# Fitting an antibody to an Ig-like domain of Fc receptor-like protein 3

A glutamate sits in a short loop of this target, with an aspartate beside it and histidine, valine and leucine side chains on the flanking strands. The target is an Ig-like C2-type domain of human Fc receptor-like protein 3, and the binder is an antibody Fv. The structures and binding effects described here are a prediction model's estimates, and none has been measured.

Target sequence: PVLTFRAPRAHTVVGDLLELHCESLRGSPPILYRFYHEDVTLGNSSAPSGGGASFNLSLTAEHSGNYSCDADNGLGAQHSHGVSLRVT

Starting antibody: VH: EVQLVESGGDLVKPGGSLKLSCAASGFTVIGSRMSWVRQTPDKRLEWVATISRYEGITYYPDTVKGRFTISRDNAKNTLYLQMSSLKSEDTAMYYCTRGLQTGNEPVLNFAYWGQGTSVTVSS VL: NIMMTQSPSSLAVSAGEKVTMNCKSSQSLLYTLVNRNALAWYQQKPGQSPKLLIYWASNRYSGVPDRFTGSGSGTDFTLTISSVQTEDLAVYYCHQYLRAESLTFGGGTKLEIK

The two are predicted to dock like this:
């Protein structure tokens, strides 16, 4: 799976709305996506027909750090590379 | 059963180096958030290093940054702490720890602790 | 760095008594991504490694007796032992884990049983 940030601007600032999007290029649905910040579970989302899933947040400075996701279609979880976020 | 067994503690002179090992059983070190925590002779607890579950991202307090390196060997299922430029204030019992990694529970850094290995830095 | 201050530094009580010990942080420990306070309590009996008692301020870890209760929020936290037993002789540490790059402990509260 690949985690991406979807934001209104390239430079994130406090108060911006950010979408964390996780999408597995491989694997059959249904797919369960889980989102992490510094290895702490934020939540999960299911993609019963495939595609990706998103997790949305309104940014504060405490939201800086490393984010990742995993995708599991029942055959074992696949974990994404971490992506760093810096909020100014 | 989760078990953590530290080794490699010793008496070393200031400026010296030492490598601590932590043999893990009952889980794999790959995919586990692991840390080193030390307890100084006055019984204070101080965090010294963390390695993340998958990408191997490492974190250190300023007191040891640049001198200590946390690493793991997946084949040996072992965590390491490489210490260099040792100072007298590094004298402590060093504990290997693993975070809480149950499915719906958030990761907590220091849920399982080993017995510790003693490091003394003195002339 | 978030400073953690525990009080009292020590106390002695009789078995069966209620004990309250306090932990104060220099800034809020609210982890807003999951809306929980990033505070844990550890017990260290003589000659043993620390053991986790409480996480997220009030969640008892598996196997911890229900006489141990964590409470508080923001900057002020409390560990209560409702009826102290002789095996509770230990040093108790609070610990904050709000940010991955700064993990700090309180100085500990030593509990003695008369």
């Amino acid at each position: 799976p690949v985690l991406t940030f979807r934001a209104p601007r390239a430079h994130t600032v406090v108060g911006d709305l950010l979408e964390l999007h996780c999408e597995s290029l491989r694997g059959s649905p249904p797919i369960l996506y889980r989102f992490y910040h510094e290895d702490v579970t934020l939540g999960n989302s299911s993609a019963p027909s495939g595609g990706g899933a998103s997790f949305n947040l309104s940014l504060t400075a405490e939201h800086s750090g490393n984010y990742s996701c995993d995708a599991d279609n029942g055959l074992g979880a696949q974990h994404s590379h971490g992506v760093s976020l810096r909020v100014t | 059963e989760v078990q953590l067994v530290e080794s490699g503690g010793d008496l070393v002179k200031p400026g010296g180096s030492l490598k601590l090992s932590c043999a893990a059983s009952g889980f794999t070190v790959i995919g586990s958030r692991m840390s080193w925590v030390r307890q100084t002779p006055d019984k204070r607890l101080e965090w010294v290093a963390t390695i993340s579950r998958y990408e191997g991202i490492t974190y250190y307090p300023d007191t040891v940054k640049g001198r200590f390196t946390i690493s793991r060997d997946n084949a040996k299922n072992t965590l390491y702490l490489q210490m260099s430029s040792l100072k007298s204030e590094d004298t402590a019992m060093y504990y290997c720890t693993r975070g809480l990694q149950t499915g719906n529970e958030p990761v907590l850094n220091f849920a399982y602790w080993g017995q510790g290995t003693s490091v003394t830095v003195s002339s | 760095n978030i400073m953690m201050t525990q009080s009292p530094s020590s106390l002695a009580v009789s078995a069966g008594e209620k004990v309250t010990m306090n932990c104060k942080s220099s800034q809020s420990l609210l982890y807003t991504l999951v809306n929980r306070n990033a505070l844990a309590w550890y017990q260290q009996k003589p000659g043993q490694s620390p053991k986790l008692l409480i996480y997220w301020a009030s969640n008892r870890y598996s196997g911890v007796p229900d006489r141990f209760t964590g409470s508080g929020s923001g900057t002020d936290f409390t560990l209560t032992i409702s009826s102290v037993q002789t095996e509770d002789l230990a040093v108790y540490y609070c610990h904050q884990y709000l940010r991955a790059e700064s993990l700090t402990f309180g100085g500990g509260t030593k509990l003695e049983i008369k």

Numbering runs sequentially along each chain. H: and L: mark the antibody's heavy and light chains, and residues without a prefix belong to the target. Each variant is made from the parent, the best design so far, and compared with it.

## Variant 1

Mutating L:leucine 33 to histidine gives a large predicted loss. In the parent, this CDR-L1 leucine rests against His37, Leu42, Leu57 and His63. The variant has no reliable pose, but a polar ring probably suits this partly greasy patch less well than a branched hydrocarbon does.

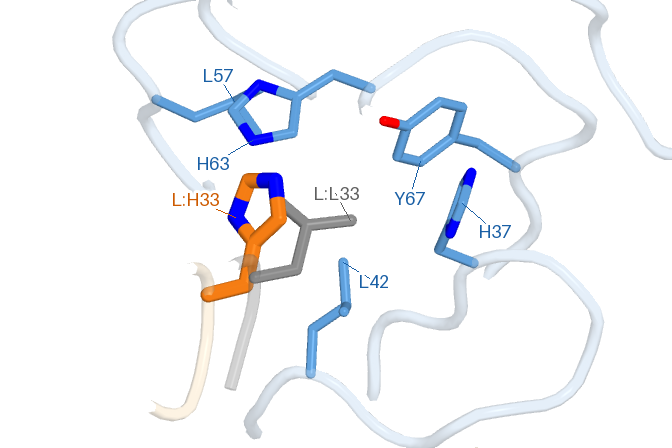
L:leucine 33 to histidine, overlaid on the parent's pose near His37, Leu42, Leu57 and His63, with the old side chain gray, the new one orange and target residues blue. Only one of the repeated predictions is pictured each time, with dashes for its possible hydrogen bonds; the description keeps to bonds found in a majority of the models.

## Variant 2

Changing H:arginine 33 to proline and L:arginine 99 to lysine puts the variant far behind in the prediction. H:Arg33, in CDR-H1, forms salt bridges with Glu38 and Asp39 and hydrogen-bonds to the Glu38 backbone, whereas L:Arg99 only grazes Glu62. The new complex cannot be placed with confidence. Proline, which offers neither charge nor a hydrogen-bond donor, is the likelier cause, though the mutations are not tested apart.

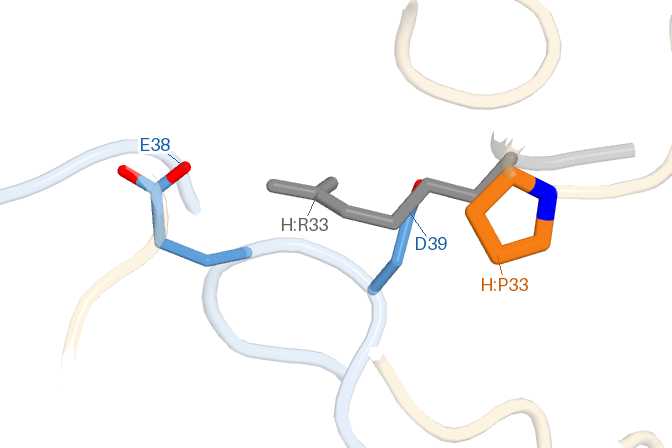
H:arginine 33 to proline, with Glu38 and Asp39.

## Variant 3

With H:serine 52 to tyrosine, the predicted loss is large. The CDR-H2 serine lies just within reach of Asp39, and the variant finds no dependable pose. A bulky ring may simply not fit so close to the acidic loop.

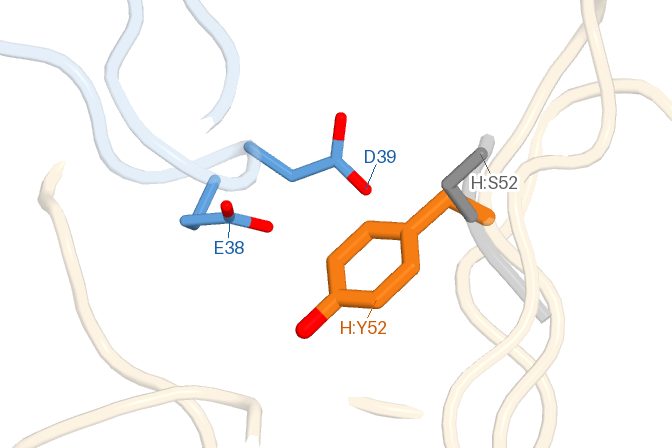
H:serine 52 to tyrosine, overlaid on the parent's pose beside Glu38 and Asp39.

## Variant 4

The pairing of H:serine 52 to arginine with H:isoleucine 57 to threonine comes out behind in the prediction, and its pose is uncertain. Arginine might seem a natural partner for Asp39, but like tyrosine it is much larger than serine. Threonine may also weaken the packing that H:Ile57 provides against Asn66, so either mutation could be responsible.

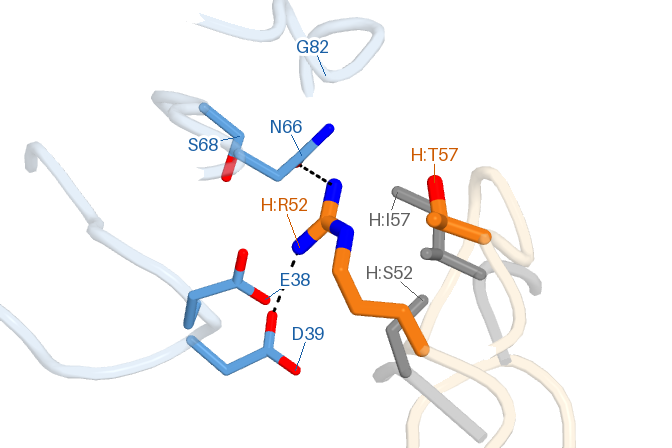
H:serine 52 to arginine and H:isoleucine 57 to threonine, with Glu38, Asp39 and Asn66.

## Variant 5

Mutating H:leucine 108 to asparagine yields a predicted gain. The CDR-H3 leucine has no consistent contact with the target, while the asparagine amide hydrogen-bonds to the Glu38 backbone. Nearby, H:Asn104 gains contacts with Arg34 and Thr41, although L:Thr32 loses its hydrogen bond to His63. Supplying a partner for the loop's backbone plausibly explains the benefit, and this variant becomes the parent.

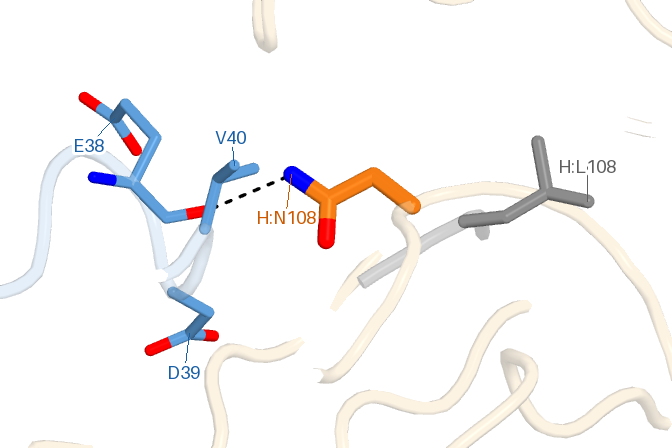
H:leucine 108 to asparagine, with Glu38, Asp39 and Val40.

## Variant 6

The change of L:alanine 100 to serine comes out ahead in the prediction. In CDR-L3, alanine merely lies against Glu38, whereas serine hydrogen-bonds to it. A hydroxyl appears to suit this acidic neighbor while adding little bulk. The serine is carried forward.

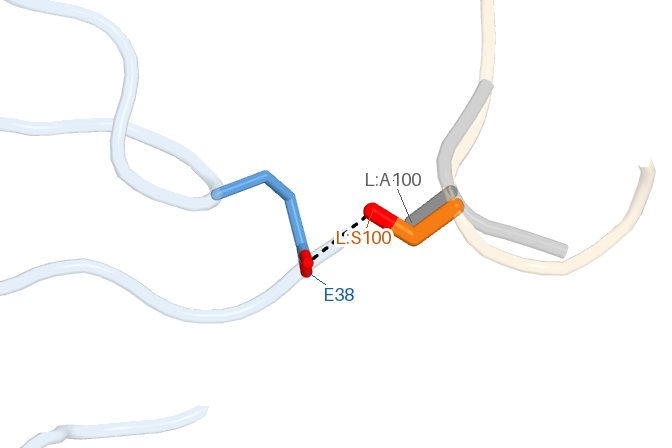
L:alanine 100 to serine, beside Glu38.

## Variant 7

A large predicted loss follows from L:leucine 33 to lysine. The leucine's fit against His37, Leu42, Leu57 and His63 gives way to an unreliable pose. Lysine has a hydrocarbon stem, but its charged tip is probably costly to shield from water here.

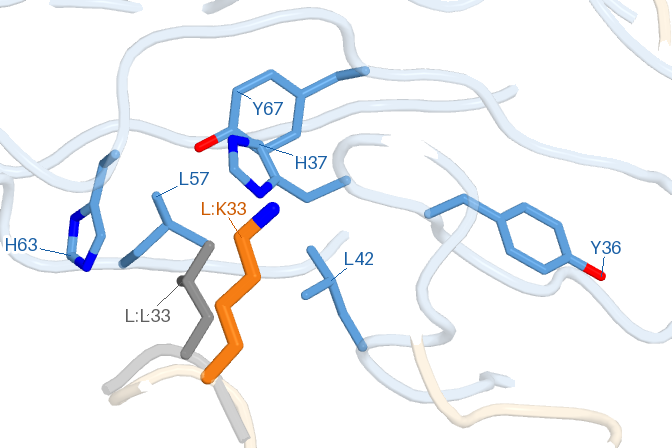
L:leucine 33 to lysine, overlaid on the parent's pose near His37, Leu42, Leu57 and His63.

## Variant 8

Mutating H:tyrosine 54 to serine leaves the prediction about level. The CDR-H2 ring lies against His79, which serine only brushes, and H:Glu55 loses its hold on His81. In exchange, H:Arg53 reaches His79 and forms a salt bridge with Asp70, and H:Ser52 hydrogen-bonds to Asp39. These shifts seem to cancel, and the parent keeps its tyrosine.

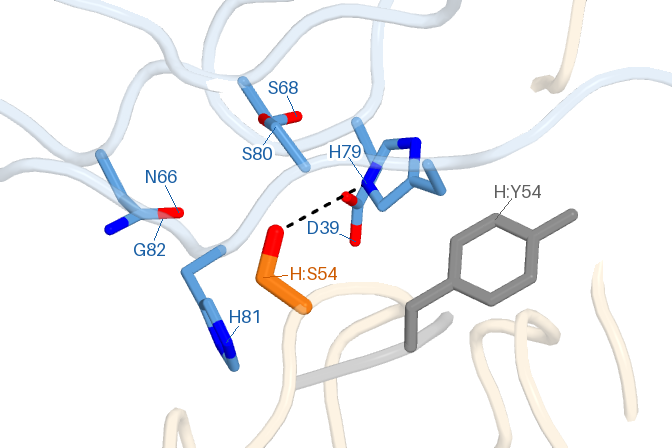
H:tyrosine 54 to serine, with Asp39, Asn66, His79 and His81.

## Variant 9

With L:serine 100 to aspartate, the variant falls far behind in the prediction. The serine's hydrogen bond to Glu38 is replaced by no trustworthy arrangement. Two neighboring carboxylates would repel, which is the likely reason this position accepts alanine and serine but not aspartate.

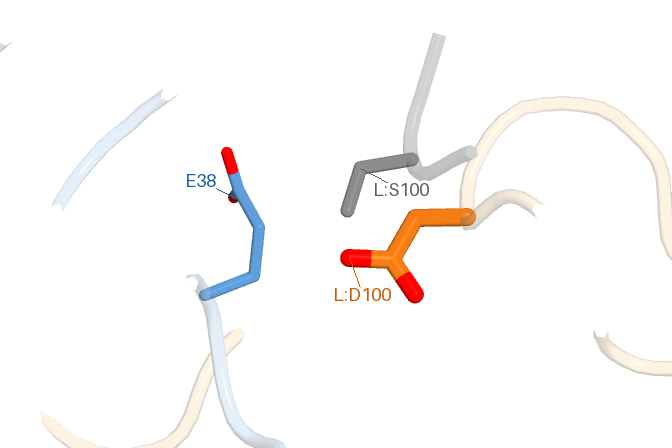
L:serine 100 to aspartate, beside Glu38.

## Variant 10

Changing H:proline 106 to asparagine brings a predicted gain. The CDR-H3 proline only skims Asp39, Val40 and Thr41. Asparagine hydrogen-bonds to the Asp39 backbone, and its own main chain bonds to Thr41, including a backbone-to-backbone link. Proline lacks a backbone NH, so replacing it may help the loop pair with this strand.

Elsewhere, H:Asn108 settles against Val40 and L:Thr32 regains His63, while H:Glu55 loses its hydrogen bond to His81. This variant is the new parent.

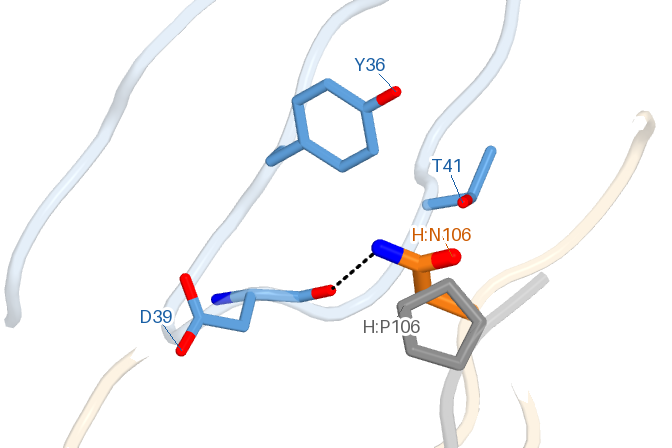
H:proline 106 to asparagine, with Tyr36, Asp39 and Thr41.

## Variant 11

The mutation of L:leucine 33 to glutamate comes out behind in the prediction. Glutamate still lies against Leu42 and His63 but gives up His37 and Leu57. L:Thr32 also loses its bond to His63, and a new contact between L:Arg99 and Glu62 does not make up the difference. A charged group again seems a poor substitute for nonpolar packing.

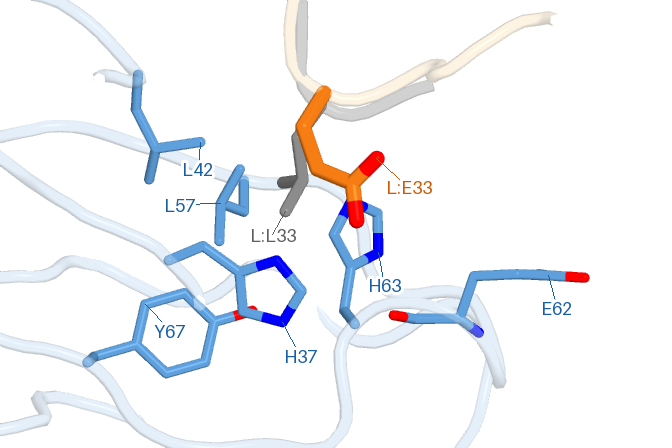
L:leucine 33 to glutamate, with His37, Leu42, Leu57, Glu62 and His63.

## Variant 12

Together, H:glutamate 55 to glutamine and L:leucine 30 to isoleucine give a predicted gain. In CDR-H2, glutamine keeps the packing and backbone hydrogen bond that glutamate now makes with Gly82. In CDR-L1, isoleucine drops a faint contact with Glu62. H:Arg53 meanwhile gains packing against Tyr36 and a salt bridge with Asp39. Removing a negative charge near an acidic site may help, but neither mutation can be credited alone. Both pass into the parent.

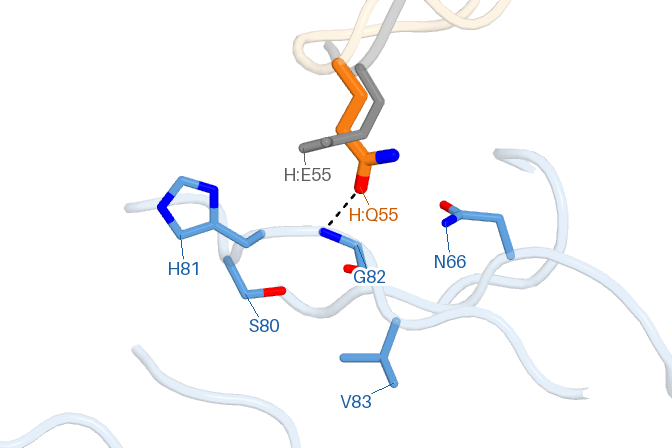
H:glutamate 55 to glutamine, with Asn66, His81 and Gly82.

## Variant 13

Mutating H:arginine 53 to lysine produces a predicted loss. Lysine still touches Asp39 and keeps the hydrogen bond made through its own backbone, but the salt bridge and the Tyr36 packing disappear. Positive charge alone appears insufficient, perhaps because arginine's broad, flat guanidinium can engage a carboxylate and a ring at once.

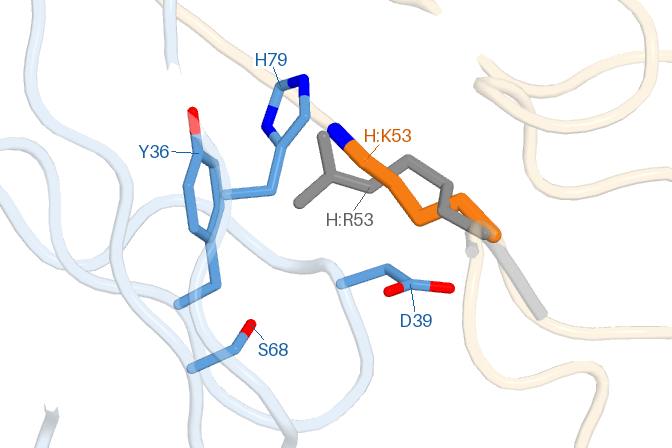
H:arginine 53 to lysine, with Tyr36, Asp39 and His79.

## Variant 14

For L:leucine 33 to aspartate, the prediction shows a large loss. The parent's leucine now lies against His37, Leu42 and His63. Aspartate keeps Leu42 and hydrogen-bonds to both histidines, while L:Thr32 loses its bond to His63. New hydrogen bonds need not mean improvement: these probably fail to repay the cost of taking a carboxylate out of water.

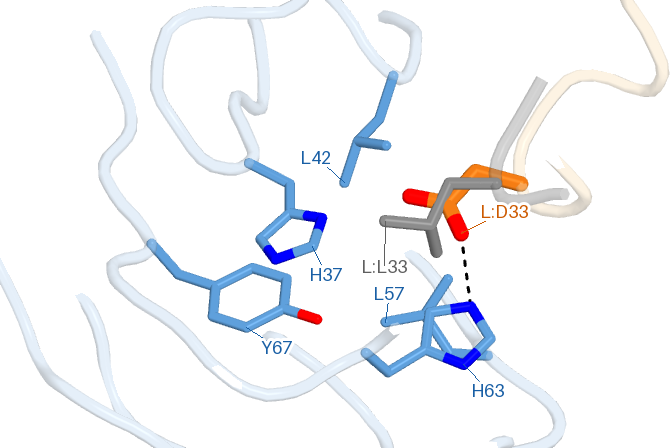
L:leucine 33 to aspartate, with His37, Leu42, Leu57 and His63.

## Variant 15

Changing H:tyrosine 59 to phenylalanine makes little predicted difference. Without its hydroxyl, this CDR-H2 residue loses a hydrogen bond to Glu38 and retains only a light touch, while H:Asn106 gains packing against Tyr36. The bond may be worth little, or the new packing may offset it. Tyrosine stays.

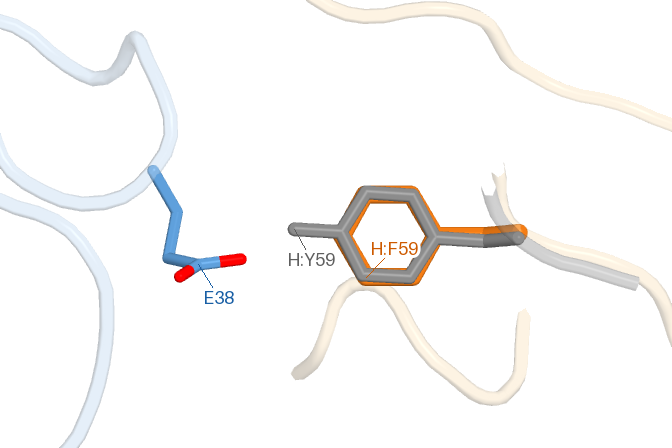
H:tyrosine 59 to phenylalanine, beside Glu38.

## Variant 16

The mutation of H:glutamate 105 to glutamine finishes about even in the prediction. Either CDR-H3 side chain only grazes Thr41, so charge seems to matter little here. H:Asn106 loses its hydrogen bond to the Asp39 backbone without an evident net cost. The parent is retained.

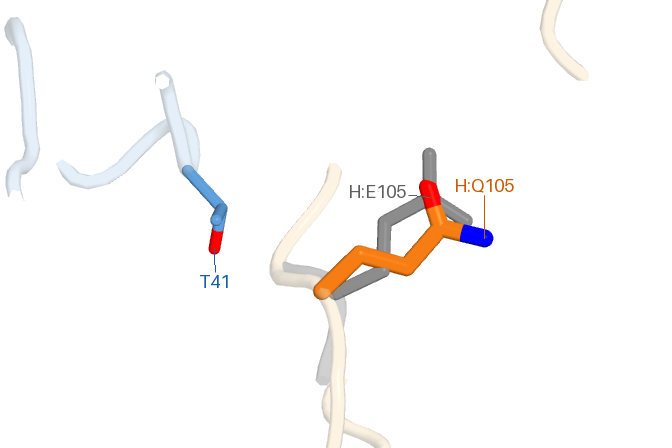
H:glutamate 105 to glutamine, beside Thr41.

## The final design

The best design is variant 12, which carries H:Gln55, H:Asn106, H:Asn108, L:Ile30 and L:Ser100. It shows a large predicted gain over the starting antibody, and its interface is modelled with confidence.

Final antibody: VH: EVQLVESGGDLVKPGGSLKLSCAASGFTVIGSRMSWVRQTPDKRLEWVATISRYQGITYYPDTVKGRFTISRDNAKNTLYLQMSSLKSEDTAMYYCTRGLQTGNENVNNFAYWGQGTSVTVSS VL: NIMMTQSPSSLAVSAGEKVTMNCKSSQSLIYTLVNRNALAWYQQKPGQSPKLLIYWASNRYSGVPDRFTGSGSGTDFTLTISSVQTEDLAVYYCHQYLRSESLTFGGGTKLEIK

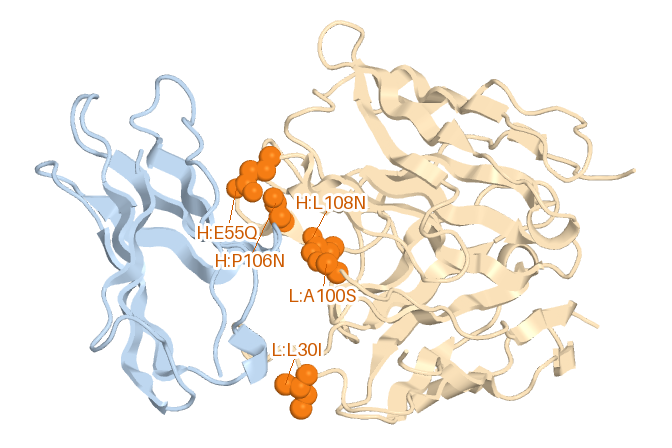
The whole final complex, with the target pale blue, the antibody pale orange and side chains that differ from the start as orange spheres.

## What this target wants from a binder

Around Glu38 and Asp39, the predictions favor arginines and neutral hydrogen-bond donors. H:Arg53 engages Asp39 and Tyr36 better than lysine does, and H:Arg33 also pairs with Asp39, though its importance is tested only in a double mutant. A small hydroxyl suits L:100, and asparagines at H:106 and H:108 meet the target backbone between Glu38 and Thr41.

At the patch formed by His37, Leu42 and His63, the predictions favor leucine at L:33 over every polar or charged replacement tried. They also argue against an acid at L:100 and against bulk at H:52. There is more latitude at H:54, H:59 and H:105, where the substitutions tried leave predicted binding about the same.